Designing a minibinder against an HTH luxR-type domain-containing protein

How does a small protein hold on to a surface where charged and greasy side chains lie side by side? This site on an HTH luxR-type domain-containing protein mixes acidic, basic and hydrophobic residues across helices and loops. Covering a hydrophobic group is generally favorable, but taking water away from a neighboring charge is costly unless something replaces it.

The target sequence: MGKGRIEFRVSPNGIVYYQEDDSEEKRLTRFDHQIVDYIMSSIKNLFPGAYARLATLYKTGTTSPVIKDKEDFNVVQRFIRCNFGEHDMLTVDIDADIINFEEVKCPLRGICKDENIICKPQSVYKLSLAEKEVARLYLRGYTYTDIASVLGKSPQTIKVQLDSIKNKVGAKNCREIIKVMRVRNL

The starting binder, 93 residues long: GLLARLVEIIRLQFTNPAKSRELADKLTSKEKDMYEDIEDVVIDAIEEEEKRGMTNIATDLELVGDNLIITLKANGRTVIHIVRISPDFRRRR

Computed backbone of the complex, before any changes:
Amino acid sequence: MGKGRIEFRVSPNGIVYYQEDDSEEKRLTRFDHQIVDYIMSSIKNLFPGAYARLATLYKTGTTSPVIKDKEDFNVVQRFIRCNFGEHDMLTVDIDADIINFEEVKCPLRGICKDENIICKPQSVYKLSLAEKEVARLYLRGYTYTDIASVLGKSPQTIKVQLDSIKNKVGAKNCREIIKVMRVRNL
Amino acid sequence: GLLARLVEIIRLQFTNPAKSRELADKLTSKEKDMYEDIEDVVIDAIEEEEKRGMTNIATDLELVGDNLIITLKANGRTVIHIVRISPDFRRRR
Repeated sequence: MGKGRIEFRVSPNGIVYYQEDDSEEKRLTRFDHQIVDYIMSSIKNLFPGAYARLATLYKTGTTSPVIKDKEDFNVVQRFIRCNFGEHDMLTVDIDADIINFEEVKCPLRGICKDENIICKPQSVYKLSLAEKEVARLYLRGYTYTDIASVLGKSPQTIKVQLDSIKNKVGAKNCREIIKVMRVRNL
Repeated sequence: GLLARLVEIIRLQFTNPAKSRELADKLTSKEKDMYEDIEDVVIDAIEEEEKRGMTNIATDLELVGDNLIITLKANGRTVIHIVRISPDFRRRR
């Protein structure tokens, strides 16, 4: 997905549409192999808990290639419905291999069995709530002193939290967090 | 006709998936919807036999008139599903 930008839209019926860059919006179908494969790989690599649950719901262990393709599409479609599709965005959902999350207005909020498992999934980074706040501001270009001021914490606390984030995302130093972290706003 | 073309593209998924993908990508949006409906009939047949214990199913398709003949073979066993399809054919999604 190189420099491509993708934005998803989910209709009230649960039908997923996508728009690449400035092209015409299209319905997401099983024929969109590049998008389906990209999202599937991303779910497996970045959200293993979500993948485990989605696999339980949709995958049967079939050896039939036709059925396997449909199952993979259903996994991807469900993940998109639960995590993307708010249409008033200034931020695209996928931008050059970066995945931008935002909260979906789901009518099942509070009663869904898969809440915070499939939607708002825990990433492989396993950041705490406090670390997520710090990471969000840091990735927008705030310095640790600015973050401290905004969050009402000491600069030393922010430095410790940035070091923890660095270790959890696997960056060589704090400056490299922005280069290695693929998941935003989660 | 259109049904025969769609059935042939679906049949190719089992023998030459790269060619099947190439041909399917050229279909119009409405043709893709019909393709998916026919493909779901084939999937349903395979799933039914997998539920009954059939594994490693070799699949062949033939359209005779409006009848889709789905031939499923595994370990010396053959099961045939015959499903009527027509230009007005639609499966619910």

Each step makes a mutation in the incumbent, the best design so far. All structures and outcomes here are computed predictions, with no measured affinities behind them.

1. What does reversing a charge in binder helix 3 do, with E36K? The starting design cannot be placed reliably on the target, so E36 has no assignable partners. Result: Predicted binding is reduced, and the start remains the incumbent. The variant's placement is also uncertain, so contacts cannot explain the loss.

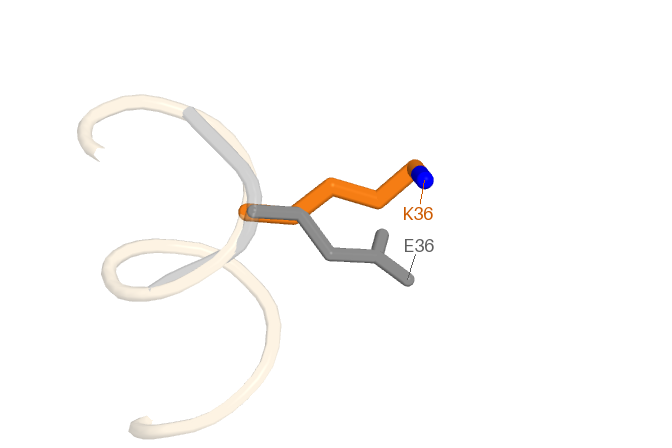
E36K is shown with the old binder laid onto the new pose, the old side chain gray and the new orange; target residues, blue in other close-ups, are too distant to draw. Each close-up shows one of several predicted models, with close polar atoms joined by dashes; the text follows the consensus of the predictions, so the two can differ.

2. What about neutralizing a charge on the same helix, with E39Q? The partners of E39 are likewise unknown. Result: The modelled interface improves, and E39Q is carried forward. The binder now has a defined position, with Q39 hydrogen bonding to target R30 and resting against target F31 and V66. A neutral amide is probably easier to bury beside these hydrophobic groups than a carboxylate.

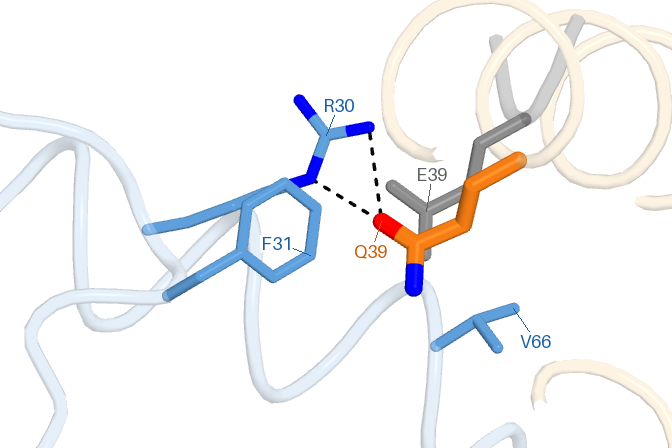
E39Q is shown with target R30, F31 and V66.

3. How does I43A fare? In helix 3, I43 nestles against target V66, I67 and K70. Result: The variant scores below the incumbent, so I43 stays. The binder's position becomes uncertain, perhaps because a methyl group cannot fill the space that isoleucine occupies.

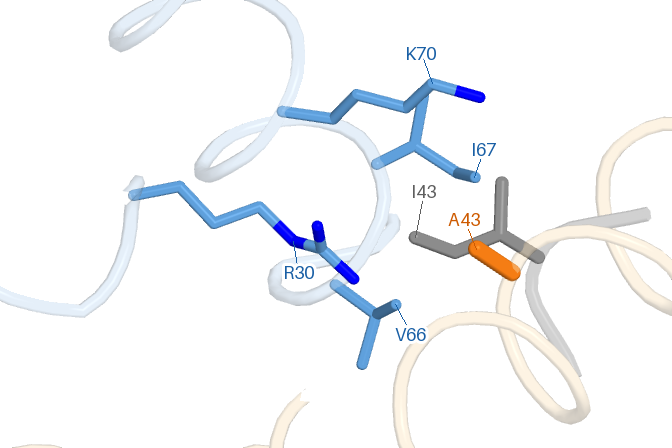
I43A is shown with target R30, V66, I67 and K70.

4. What if I43P puts a ring where isoleucine meets target V66, I67 and K70? Result: The modelled interface deteriorates sharply, and the incumbent stands. No dependable binding arrangement emerges. Proline lacks the backbone NH used in helical hydrogen bonding, so it likely distorts helix 3 as well as sacrificing packing.

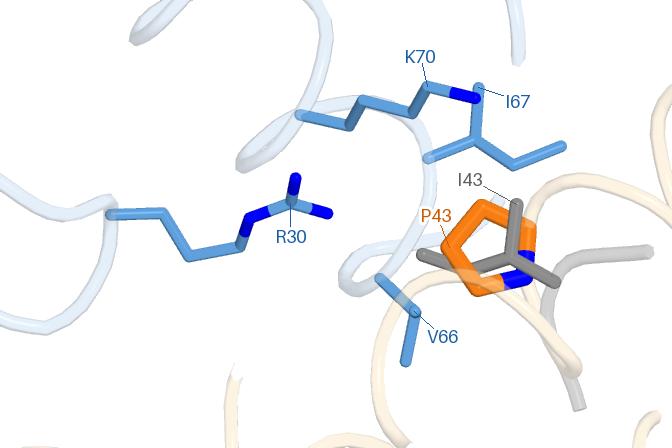
I43P is shown with target R30, V66, I67 and K70.

5. What does Q13K do in binder helix 1? Q13 touches target V66 and hydrogen bonds to target D69. Result: Predicted binding is greatly improved, and Q13K joins the incumbent. K13 lies against target P65 and V66 and forms a salt bridge with target D69, although binder D40 loses its bridge to target K70. Lysine seems to suit both surfaces, offering a hydrocarbon stem and a positive tip.

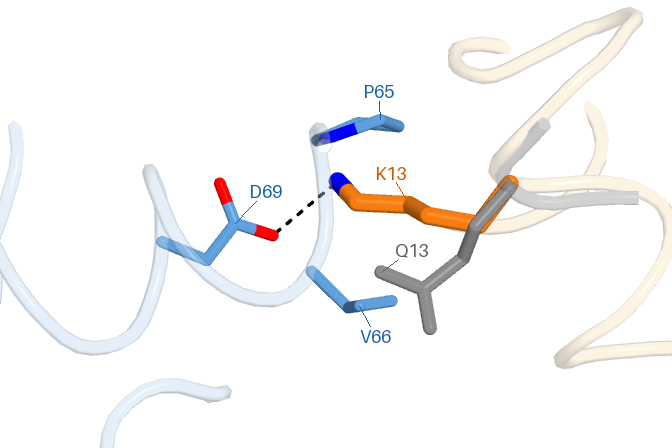
Q13K is shown with target P65, V66 and D69.

6. How much does one extra methylene matter, in D40E? From helix 3, D40 forms a salt bridge with target R30. Result: The variant is expected to be a much weaker binder, and D40 is retained. Although the charge is conserved, the complex is no longer modelled reliably, suggesting that side-chain length matters here.

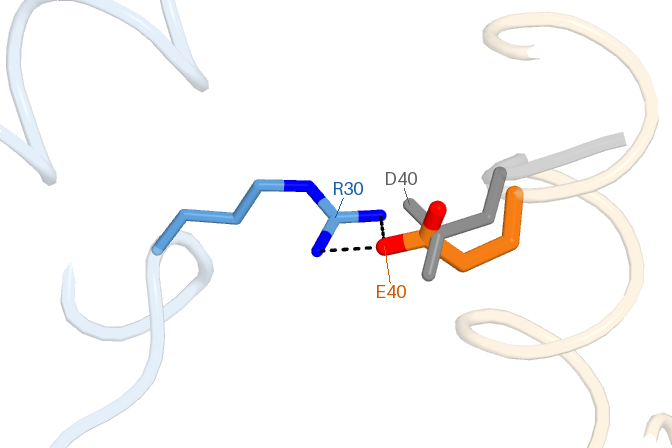
D40E is shown with target R30.

7. What happens with E50Y, farther along helix 3? E50 hydrogen bonds to target T62. Result: The variant scores below the incumbent and is set aside. Y50 keeps that bond and adds contact with target I67, but binder I46 loses target S64 and binder E47 loses target I67. The ring may gain its place at its neighbors' expense.

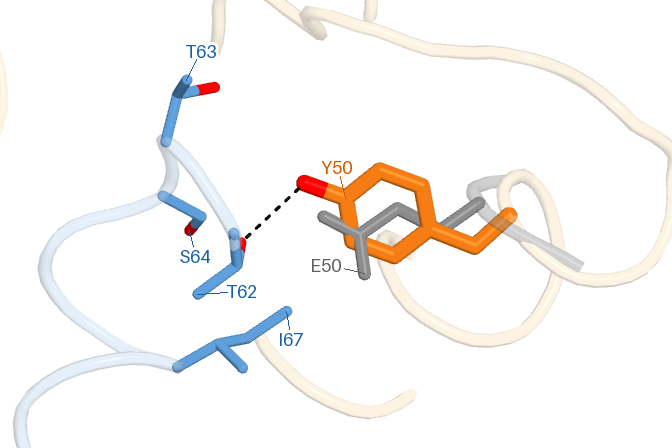
E50Y is shown with target T62, T63, S64 and I67.

8. How does an aromatic side chain compare with lysine, in K13Y? K13 contacts target P65 and V66 and pairs with target D69. Result: Predicted binding is strongly reduced, so K13 stays. Y13 touches target V66 and hydrogen bonds to target D69. Contacts shift elsewhere: binder R21 trades its salt bridge to target D37 for a hydrogen bond to target H33, binder F14 leaves target P65, and binder A24 and K32 replace Q39 against target F31. The lost charge pairs probably outweigh the gains.

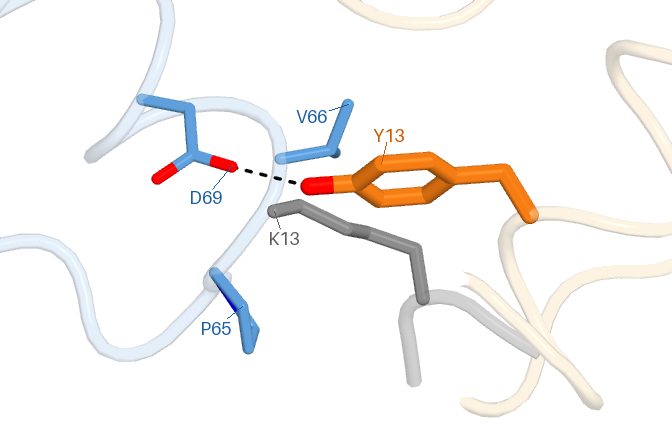
K13Y is shown with target P65, V66 and D69.

9. What if D40L replaces the aspartate paired with target R30 by a similarly branched hydrophobic residue? Result: The modelled interface deteriorates markedly, and the incumbent is kept. The variant has no trustworthy placement, plausibly because leucine offers the arginine no countercharge.

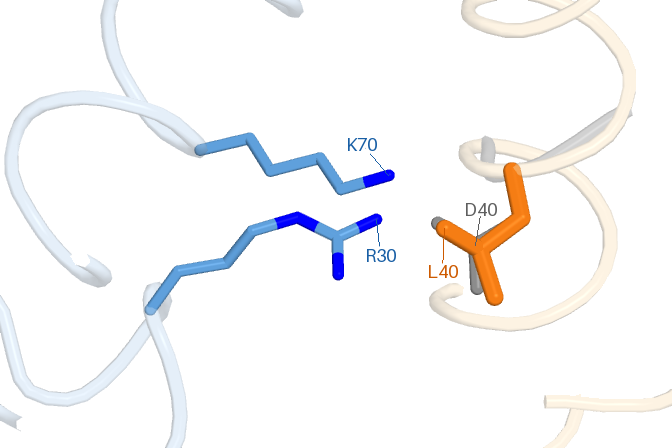
The D40L variant is laid onto the earlier design's pose, with target R30 and K70.

10. What comes of adding a charge to a binder loop, with N56D? N56 only grazes target T63. Result: The variant is expected to be a weaker binder and is dropped. D56 still just brushes target T63. Elsewhere, binder E36 loses its salt bridge to target R27, and target F31 gains contact with binder K32 while losing binder Q39. The local contact does not explain these shifts.

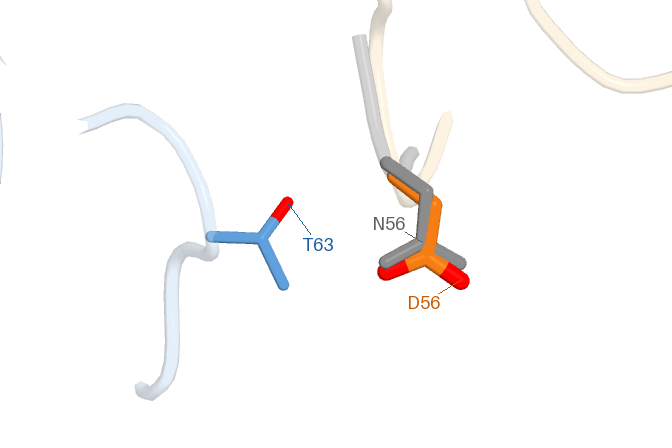
N56D is shown with target T63.

11. What follows when I43G removes the side chain lying against target V66, I67 and K70? Result: The variant scores far below the incumbent, which keeps I43. Its binding position is unresolved. Glycine probably costs both hydrophobic contact and helix stability.

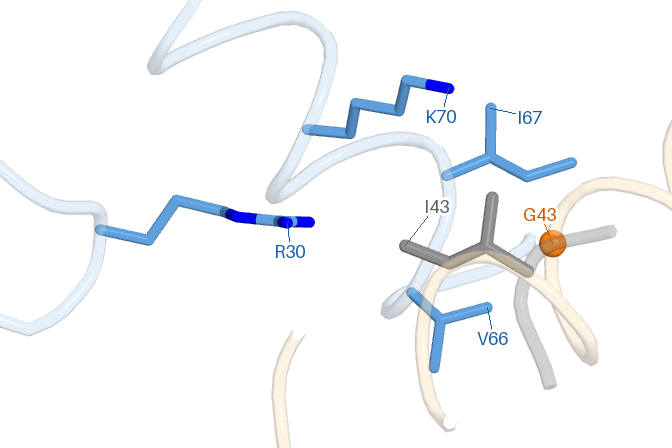
I43G is shown with target R30, V66, I67 and K70.

12. How does K13F fare, putting a nonpolar ring where lysine meets target P65, V66 and D69? Result: Predicted binding is greatly reduced, and K13 remains. The variant cannot be positioned with confidence. A likely cause is that phenylalanine cannot pair with target D69.

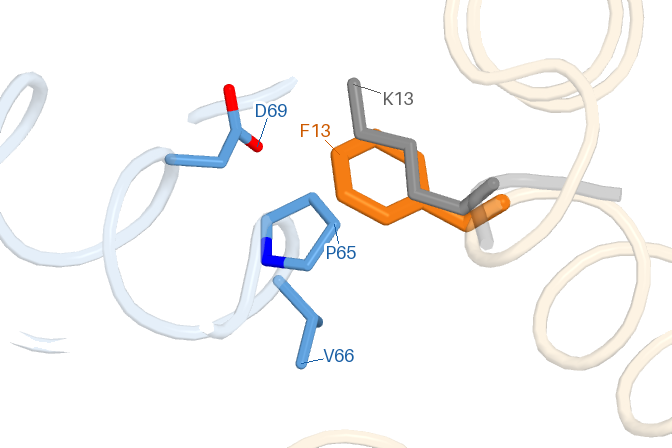
K13F is shown with target P65, V66 and D69.

13. And the aliphatic alternative, K13L? Again, the lysine covers target P65 and V66 and bridges to target D69. Result: The variant is expected to be a far weaker binder, leaving the incumbent in place. L13 preserves both hydrophobic contacts but loses the salt bridge, while binder R21 now pairs with target D69. This suggests that the positive charge is needed at position 13 itself.

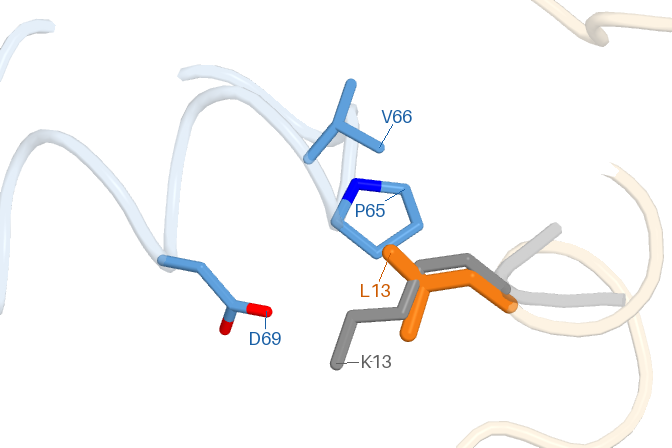
K13L is shown with target P65, V66 and D69.

14. What does exchanging a ring for a branched chain do, in Y35L? On helix 3, Y35 leans against target F31. Result: The modelled interface improves greatly, and Y35L is carried forward. L35 still meets target F31. Binder D25 gains a hydrogen bond to target H33, and binder S29 and K32 gain contacts with target K26 and T29, respectively. Meanwhile, binder I46 leaves target S64 and binder E50 loses its bond to target T62. The smaller side chain may let this end of the helix settle closer.

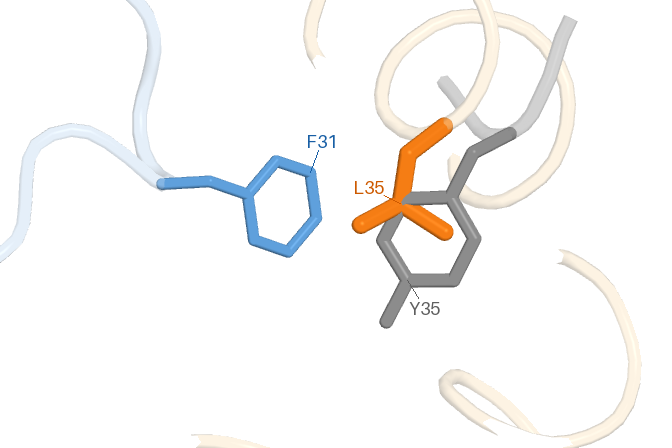
Y35L is shown with target F31.

15. What does added bulk do, with I43W? I43 still sits against target V66, I67 and K70. Result: The variant scores far below the incumbent, and I43 is kept. No reliable complex is predicted, possibly because the indole is too large for the space.

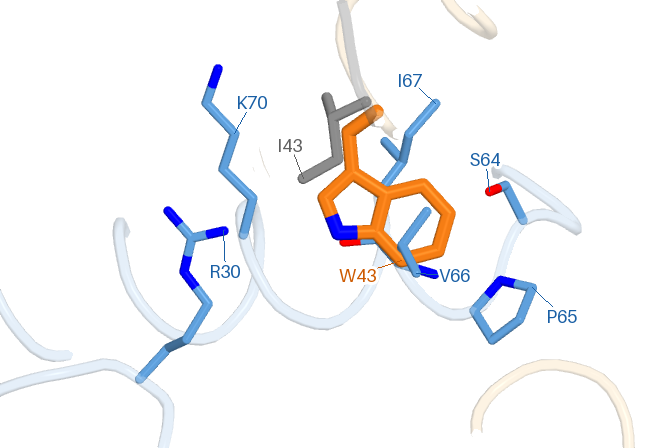
The I43W variant is laid onto the earlier design's pose, with target residues including V66, I67 and K70.

The best design overall carries Q13K, Y35L and E39Q. Its interface is confidently modelled, and it is expected to be a much stronger binder than the start.

Its sequence: GLLARLVEIIRLKFTNPAKSRELADKLTSKEKDMLEDIQDVVIDAIEEEEKRGMTNIATDLELVGDNLIITLKANGRTVIHIVRISPDFRRRR

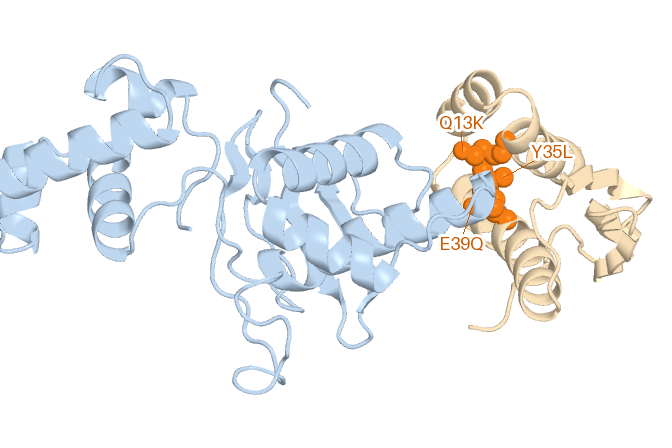
The whole final complex shows the target in pale blue and the binder in pale orange, with side chains that differ from the start as orange spheres.

So what does this target want from a binder? The predictions favor a helix carrying medium-sized hydrophobic residues: L35 against target F31, and I43 against target V66, I67 and K70. Between them, they favor neutral Q39, which in the final model hydrogen bonds to target R30 and D69. Binder F14 adds packing against target P65 and V66, as binder I46 and E47 do against target I67, though these positions are untested.

Around this center, the predictions favor matched charges: lysine at 13 for target D69, the short acid D40 for target R30, and glutamate at 36 for target R27 and R30. Binder R21, K32 and D33 make further, untested salt bridges to target D37, D32 and R27, respectively.

The predictions disfavor alanine, glycine, proline or tryptophan at binder position 43, uncharged residues at 13, glutamate or leucine at 40, and lysine at 36. They also disfavor the peripheral mutations E50Y and N56D, a reminder to judge each mutation across the whole modelled interface.